Editing a minibinder against a putative pre-16S rRNA nuclease

The target is a putative pre-16S rRNA nuclease from Bacteroidota, or possibly one domain of it.

Target sequence: MSRILAIDYGKKRTGLAVTDPFGMIAFGLKTVKTSELMIFLNSYLYKERVKTLIVGDPKKWKNQYFDLEKDIQTFIKNFRSIFEKIPVVRVDERFTSKIAKDSITYIKLKKKYRKNKALIDEISAVLILQDYLG

Starting minibinder: SEEIIKKMIRVVQKLRKKLKEYGLSREEIKVASWIVSHLFKDAKTVEKLPESLEEGIEKVKKVLSKSLSEEQIKELRKELIEELFKQ

Folding the sequences together gives this model.
Amino acid sequence: MSRILAIDYGKKRTGLAVTDPFGMIAFGLKTVKTSELMIFLNSYLYKERVKTLIVGDPKKWKNQYFDLEKDIQTFIKNFRSIFEKIPVVRVDERFTSKIAKDSITYIKLKKKYRKNKALIDEISAVLILQDYLG
Amino acid sequence: SEEIIKKMIRVVQKLRKKLKEYGLSREEIKVASWIVSHLFKDAKTVEKLPESLEEGIEKVKKVLSKSLSEEQIKELRKELIEELFKQ
């Protein structure tokens, strides 16, 4: 039994999603500060068996694409150096943010109104993981 | 528990199958799947699963109201509830 983990890597925040232990359906997991992403992953991967890491590919963008992609590639290099047996797969994440925002308007989150951005990042990671799962 | 997870898997898979049969887009199916799984995630006990699923179906209805007929929602609700209570 092993899970599949996906991230929506951002400059400040990274959304995470994970499957059930059978690798069948996607759940939101968490949003973390990107600066704390490796700390979170070290702890999570110690406790949970993960067979694949999915990393979004933020293709459409403006003048910031190359900077973010450099950060993503640096992250992947560091991740692979520590978790050598976990392959990393890239998935197109076009339109995930808009769909994530639309989804939030229909979910009544009475607490944590300040965490709407974190929920959007989390939902975006779920959508990326769902694309991988098919 | 493992039983709760297996029930969630079956229901979400049935949801995706039905929405595909109704002709919804890949994006619409992904949103619906997330809504239902998100609400299931908050259910701590087996007895709370039906309430969470019903809330999920209502959210899906609102989000996808232009893509689902009232008859399709009624059928979807029936089939998902049946799936939840299967052994």

All structures and changes in binding described here are computed predictions, not measurements.

What happens if the starting binder, our first parent, has lysine 30 changed to asparagine and valine 31 to glutamate?

Result: A large predicted loss. In the parent, Lys30 forms a salt bridge with target Asp131 and a hydrogen bond from its backbone to target Gln130, while Val31 grazes target Ile99, Ser103 and Leu127. The new design cannot be placed reliably, but removing a charge pair and putting an acid beside hydrophobic residues are both plausible costs.

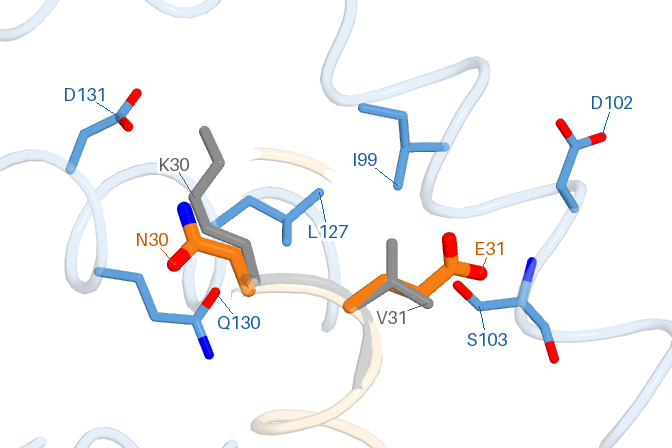
Asn30 and Glu31 overlaid on the parent's pose near target Leu127 and Asp131, with old side chains gray, new ones orange and target residues blue. Only one of the repeated predictions is pictured each time, with dashes for its possible hydrogen bonds; a bond that most other predictions lack is treated as absent in the text.

How about lysine 30 to phenylalanine, with lysine 59 to glutamine?

Result: The design ranks worse. Phe30 trades its polar bonds for packing against target Ser103, Ile123, Val126 and Leu127, and Gln59 lets go of target Ile107. The binder shifts, and its Arg16 and Ser37 lose hydrogen bonds to the target backbone. The new packing apparently does not compensate.

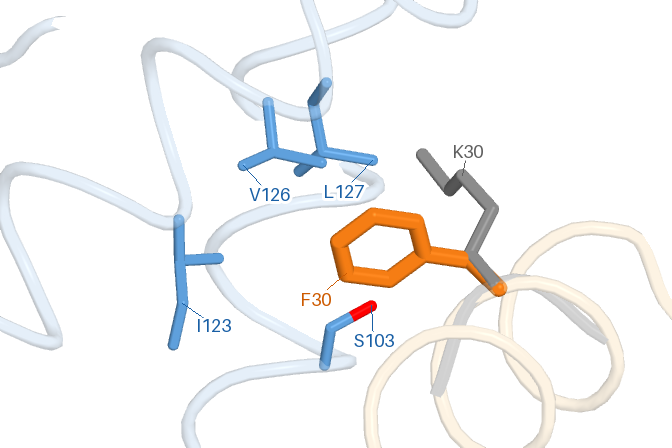
Lysine 30 to phenylalanine near target Ile123, Val126 and Leu127, with the old binder overlaid on the new pose.

What if glutamate 27 goes to glycine and lysine 30 to arginine?

Result: The pair is predicted to be damaging. Gly27 gives up the packing against target Ile99. Arg30 keeps the bond to target Gln130 and adds one to the backbone of target Leu127, but the salt bridge to target Asp131 disappears, even though the positive charge remains.

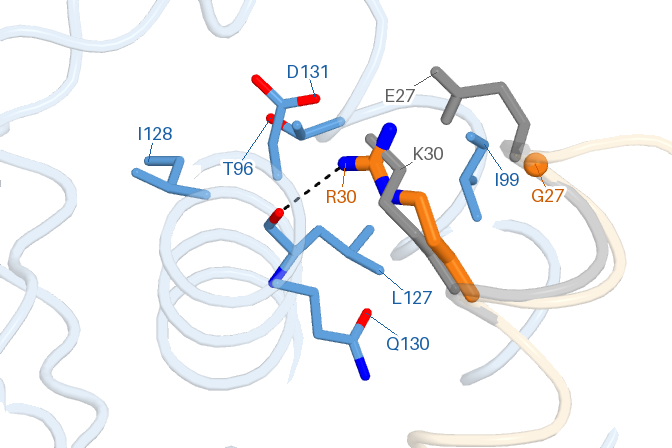
Arg30 and Gly27 with target Ile99, Leu127, Gln130 and Asp131.

And glutamate 27 to glycine together with lysine 59 to glutamate?

Result: A predicted gain, making this the new parent. Gly27 only brushes target Ile99, and Glu59 leaves target Ile107, while binder Trp34 picks up target Leu119. An acid may suit the neighborhood of target Lys108 and Lys110, although no salt bridge appears. Since Gly27 is present here too, Arg30 is the likelier culprit in the previous design.

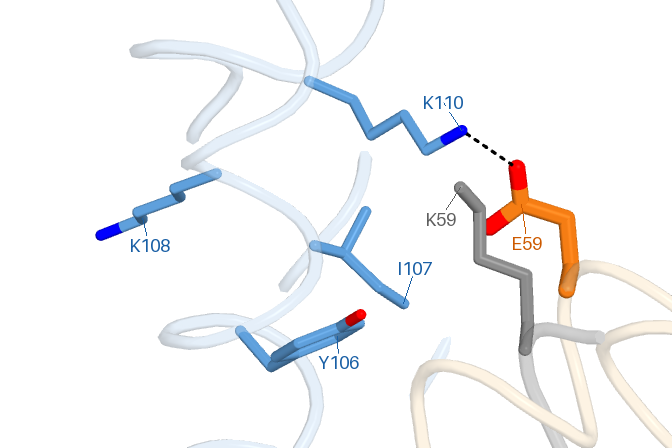
Lysine 59 to glutamate near target Ile107, Lys108 and Lys110.

What comes of methionine 8 to glutamate and valine 63 to isoleucine?

Result: It ranks far worse. Ile63 adds target Ser103 to the valine's contacts with target Tyr106 and Ile107. Glu8 still lies against target Phe27, but an acid is probably a poorer partner for that ring than methionine. Nearby, binder Lys41 loses the same ring and binder Ile5 loses target Asp20.

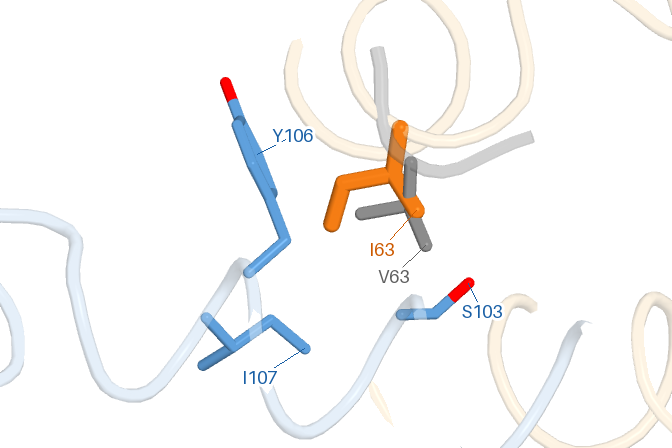
Valine 63 to isoleucine beside target Ser103, Tyr106 and Ile107.

Suppose valine 31 becomes isoleucine and lysine 66 becomes glutamate?

Result: The edits are predicted to be advantageous, and both carry forward. The binder shifts, with the larger Ile31 resting on target Thr105 and Tyr106 where valine met Ser103. Glu66 lightly touches target Ile104 and Lys108, whereas the lysine had no lasting contact. Binder Trp34 gains target Leu109, Glu59 reaches target Lys112, and Lys30 hydrogen-bonds to target Thr96. The new seating may explain the gain, though neither edit can be credited alone.

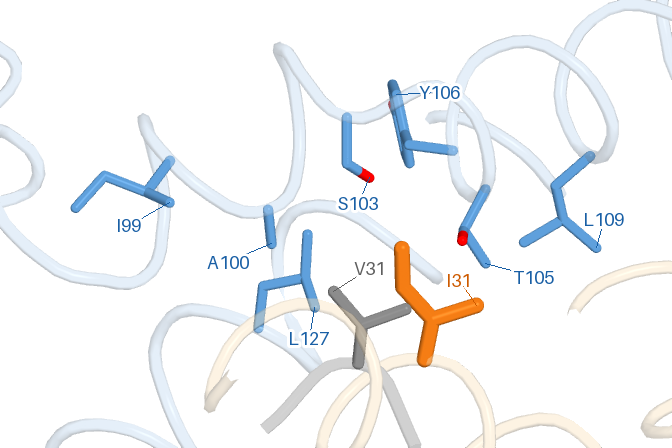
Valine 31 to isoleucine among target Ser103, Thr105, Tyr106 and Leu109.

In the first helix, how do glutamate 2 to aspartate and isoleucine 5 to histidine fare?

Result: They are predicted to be very damaging. Asp2 still touches target Phe22, and His5 keeps the isoleucine's partners, target Asp20, Pro21 and Phe22. Binder Lys30 loses its bond to target Thr96, but the contacts hardly explain so large a drop.

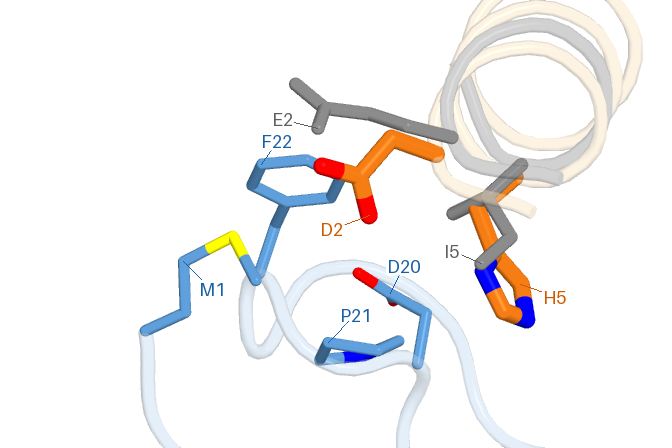
His5 and Asp2 against target Asp20, Pro21 and Phe22.

What about serine 33 to aspartate and lysine 41 to arginine?

Result: This ranks far below the parent. Asp33, like the serine, just grazes target Gln130. Arg41 turns the lysine's faint contacts into packing on target Phe27 and a hydrogen bond to the backbone of target Gly28. Yet the binder moves, taking Ile31 off target Thr105 and Trp34 off target Tyr113, which may outweigh the local improvement.

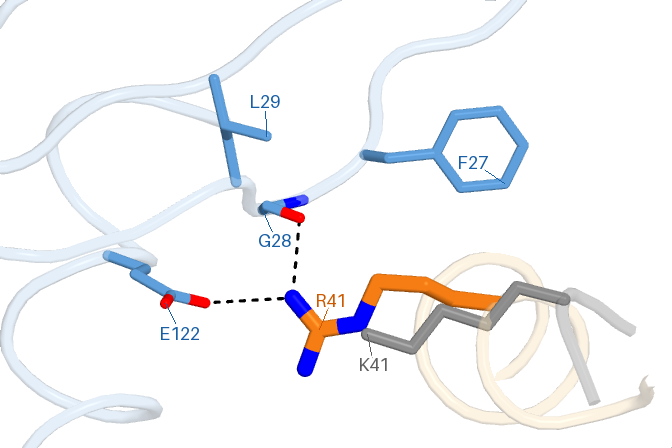
Lysine 41 to arginine near target Phe27, Gly28 and Glu122.

Where do arginine 26 to lysine and glutamate 59 to tyrosine lead?

Result: To a large predicted loss. Position 26 gives up only a slight touch on target Thr96. Tyr59 lies against target Leu109, but cannot make the glutamate's salt bridge with target Lys112. That bridge may help seat the binder, which now shifts so that Ile31 leaves target Thr105 and Tyr106.

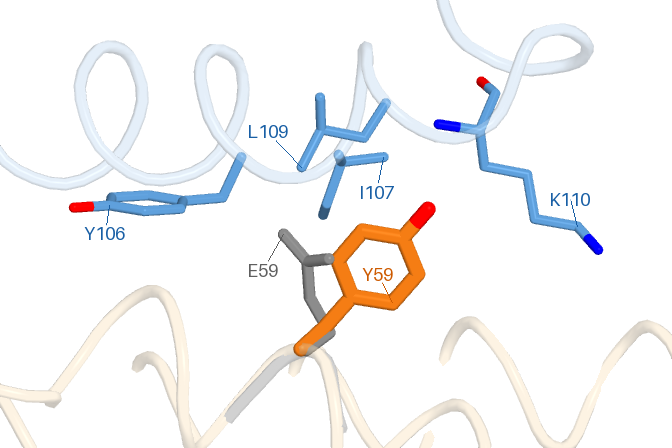
Glutamate 59 to tyrosine near target Tyr106 and Leu109, with the old binder overlaid on the new pose.

What if glutamate 28 becomes glutamine and lysine 30 becomes serine?

Result: The design ranks much worse. Gln28 loses a marginal contact with target Thr105. Ser30, short and uncharged, forfeits the bonds to target Thr96, Gln130 and Asp131, probably the greater cost. In the altered pose, binder Ile31 again leaves target Thr105 and Tyr106.

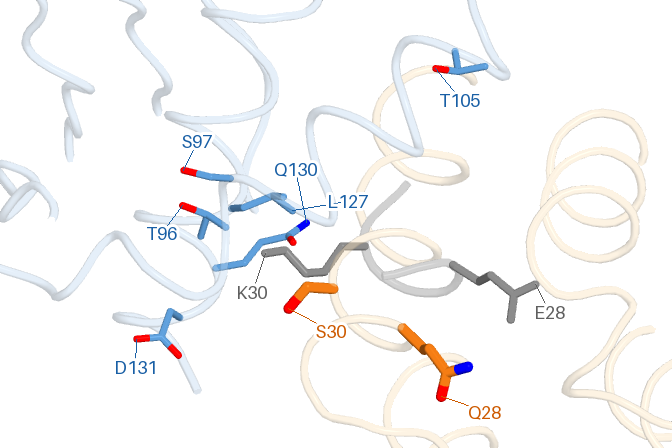
Ser30 and Gln28 with target Thr96, Thr105, Gln130 and Asp131.

How does the first helix take isoleucine 5 to asparagine and isoleucine 9 to methionine?

Result: The predicted loss is large. In the parent, these isoleucines cover the target loop from Asp20 to Ile25, with Ile9 against Asp20, Phe22, Met24 and Ile25. No dependable pose emerges for the new design, so disruption of that mostly hydrophobic patch is only an inference.

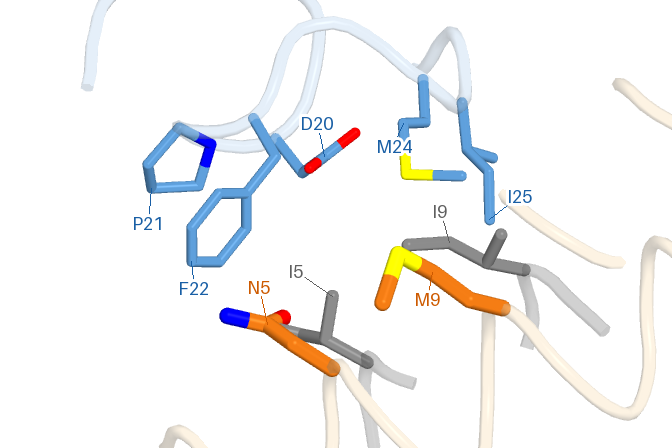
Met9 and Asn5 by target Asp20, Pro21, Phe22, Met24 and Ile25.

And isoleucine 9 to methionine with histidine 38 to aspartate?

Result: This also ranks far worse. Met9 retains target Met24 and Ile25 but loses Asp20 and Phe22, and binder Ile5, Lys6 and Val12 each shed a contact with that loop. Asp38 loses the histidine's light touch on target Leu119. Branched isoleucine may fit the loop better than flexible methionine, though neither design tests Met9 alone.

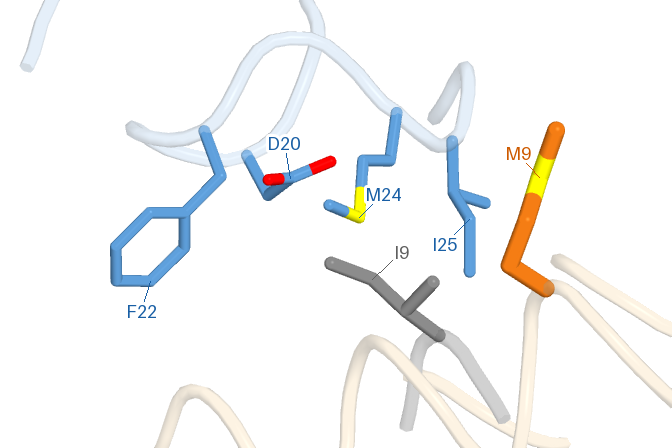
Isoleucine 9 to methionine beside target Asp20, Phe22, Met24 and Ile25.

What do lysine 62 to glutamate and glutamine 87 to asparagine do?

Result: They are predicted to be tolerated, ranking about level with the parent, which stays. Glu62 swaps a faint contact with target Lys108 for a salt bridge to target Lys112, and binder Glu59 gains a hydrogen bond to target Tyr113. Position 87 stays off the interface. With Glu59 already pairing with Lys112, a second acid may add little.

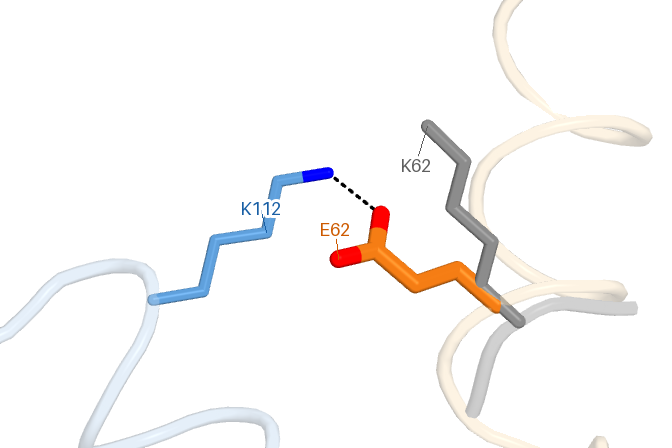
Lysine 62 to glutamate beside target Lys112.

What about arginine 16 to histidine and isoleucine 35 to valine?

Result: A steep predicted loss. Neither residue at position 16 holds a steady contact. The shorter Val35 scarcely reaches target Leu109, against which isoleucine packs, and binder Lys30 loses target Thr96. Looser hydrophobic packing may contribute, but these changes look small beside the outcome.

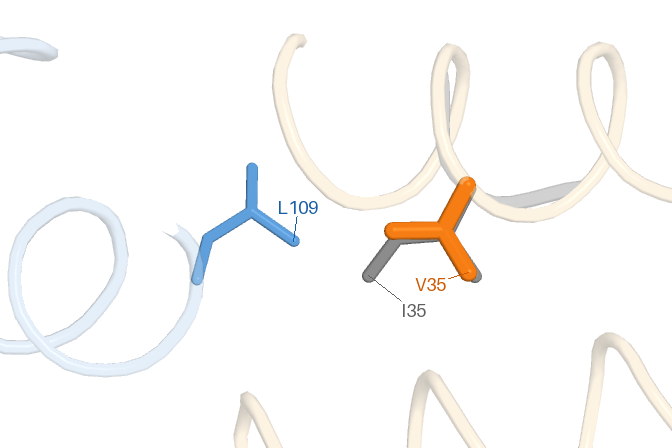
Isoleucine 35 to valine beside target Leu109.

Suppose arginine 26 goes to threonine and glycine 27 to aspartate?

Result: The design ranks worse. Thr26 loses the slight contact with target Thr96, while Asp27 presses on target Ile99 where glycine only skimmed Ala100. The added side chain may nudge the helix aside, since the pose changes and binder Ile31 and Trp34 lose target Thr105 and Leu109, respectively.

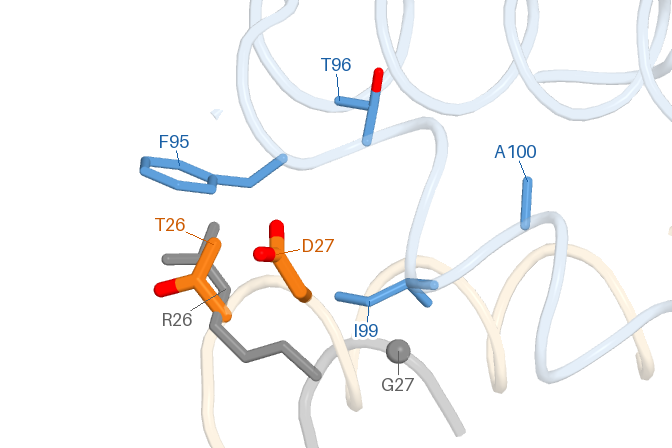
Asp27 and Thr26 near target Thr96, Ile99 and Ala100.

How do isoleucine 5 to threonine and serine 37 to threonine fare?

Result: They rank better, and this becomes the parent. Thr5 keeps target Asp20 and Phe22 but releases Pro21. Thr37, like serine, hydrogen-bonds to the backbone of target Ala26 and lies against Phe27, and binder Lys41 gains a salt bridge to target Glu122. Threonine preserves the branching at 5 and the hydroxyl at 37, which may be why both fit, but their effects cannot be separated.

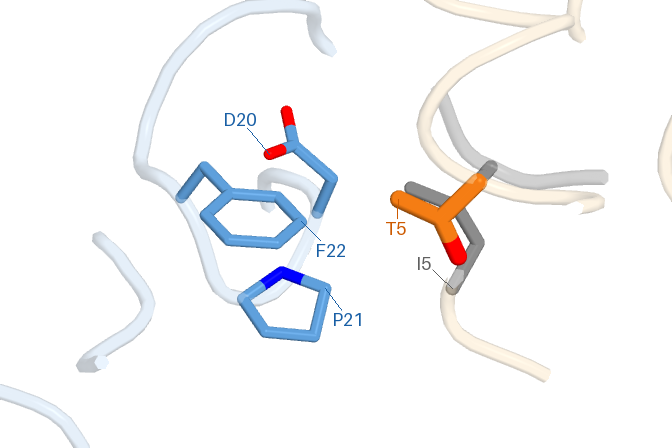
Isoleucine 5 to threonine against target Asp20, Pro21 and Phe22.

What follows from lysine 30 to leucine and glutamate 59 to valine?

Result: The pair is predicted to be highly damaging. Leu30 touches target Gln130 and Asp131 without bonding to either, and Val59 loses target Lys112, so both positions give up salt bridges. The binder shifts and its Arg26 pairs with target Asp131 instead, apparently too little to compensate, while its Trp34 leaves target Leu109 and Tyr113.

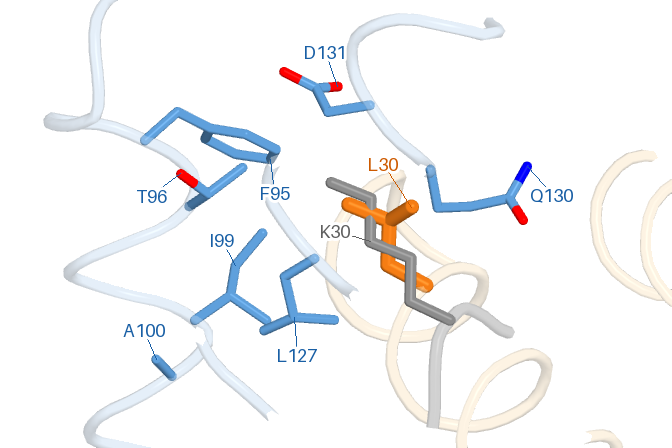
Lysine 30 to leucine near target Leu127, Gln130 and Asp131.

What about glutamate 2 to phenylalanine and lysine 41 to glutamate?

Result: A predicted loss. Phe2 extends its contact from target Phe22 to Met1 and Pro21. Glu41 stays on target Phe27 but loses the bonds to target Gly28 and Glu122, whose negative charge it probably repels. The pose changes, drawing binder Ile31 away from target Thr105 and Tyr106.

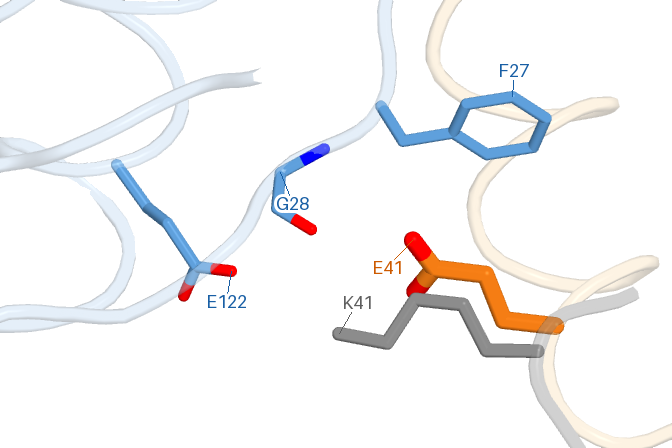
Lysine 41 to glutamate near target Phe27, Gly28 and Glu122.

And if lysine 30 becomes histidine and lysine 41 becomes asparagine?

Result: It ranks far worse. His30 replaces the salt bridge to target Asp131 with a hydrogen bond, and Asn41 keeps only the contact with target Phe27. Binder Arg26 again pairs with Asp131, but Ile31 and Val63 lose target Thr105. Shorter, largely neutral side chains seem poor substitutes for these lysines.

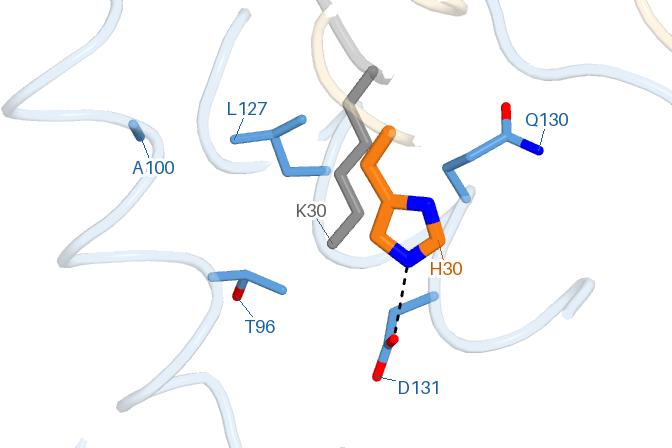
Lysine 30 to histidine near target Gln130 and Asp131.

The best design overall is therefore the one that introduces Thr5 and Thr37, while inheriting Gly27, Ile31, Glu59 and Glu66. It ranks far better than the start, and its predicted interface is confident.

Final sequence: SEEITKKMIRVVQKLRKKLKEYGLSRGEIKIASWIVTHLFKDAKTVEKLPESLEEGIEEVKKVLSESLSEEQIKELRKELIEELFKQ

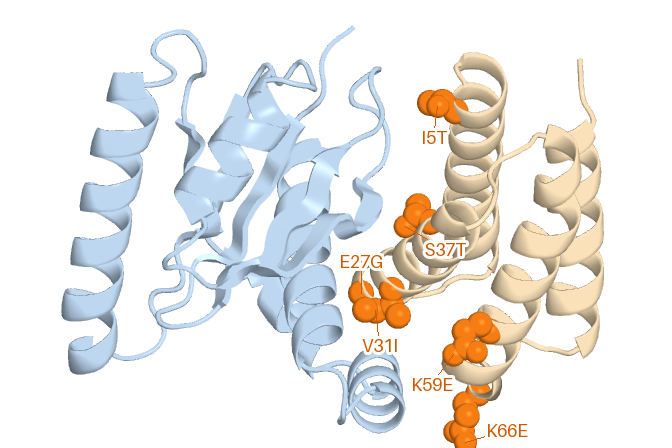
The whole final complex, with the target pale blue, the binder pale orange and side chains that differ from the start as orange spheres.

What, then, does this target want? The predictions favor hydrophobic packing bordered by matched charges. In the binder's first helix, Met8, Ile9 and Val12 cover target Phe22, Met24, Ile25 and Phe27, with a branched residue such as threonine at 5. In the second, Trp34 lies among target Leu109, Tyr113, Leu119, Ile123 and Val126, Ile31 rests on target Thr105, Tyr106 and Leu109, and a small hydroxyl-bearing residue at 37 bonds to the backbone of target Ala26. For charges, they favor binder Lys30 opposite target Asp131, binder Lys41 opposite target Glu122, and binder Glu59 opposite target Lys112.

Because edits come in pairs, the cautions are tentative. The predictions disfavor replacing either lysine, even with arginine, putting acids at binder positions 8 or 31, swapping Ile9 for methionine, shortening Ile35, and trading Glu59 for a hydrophobic residue. New contacts are not enough when they come with a shift that pulls binder Ile31 and Trp34 from their partners.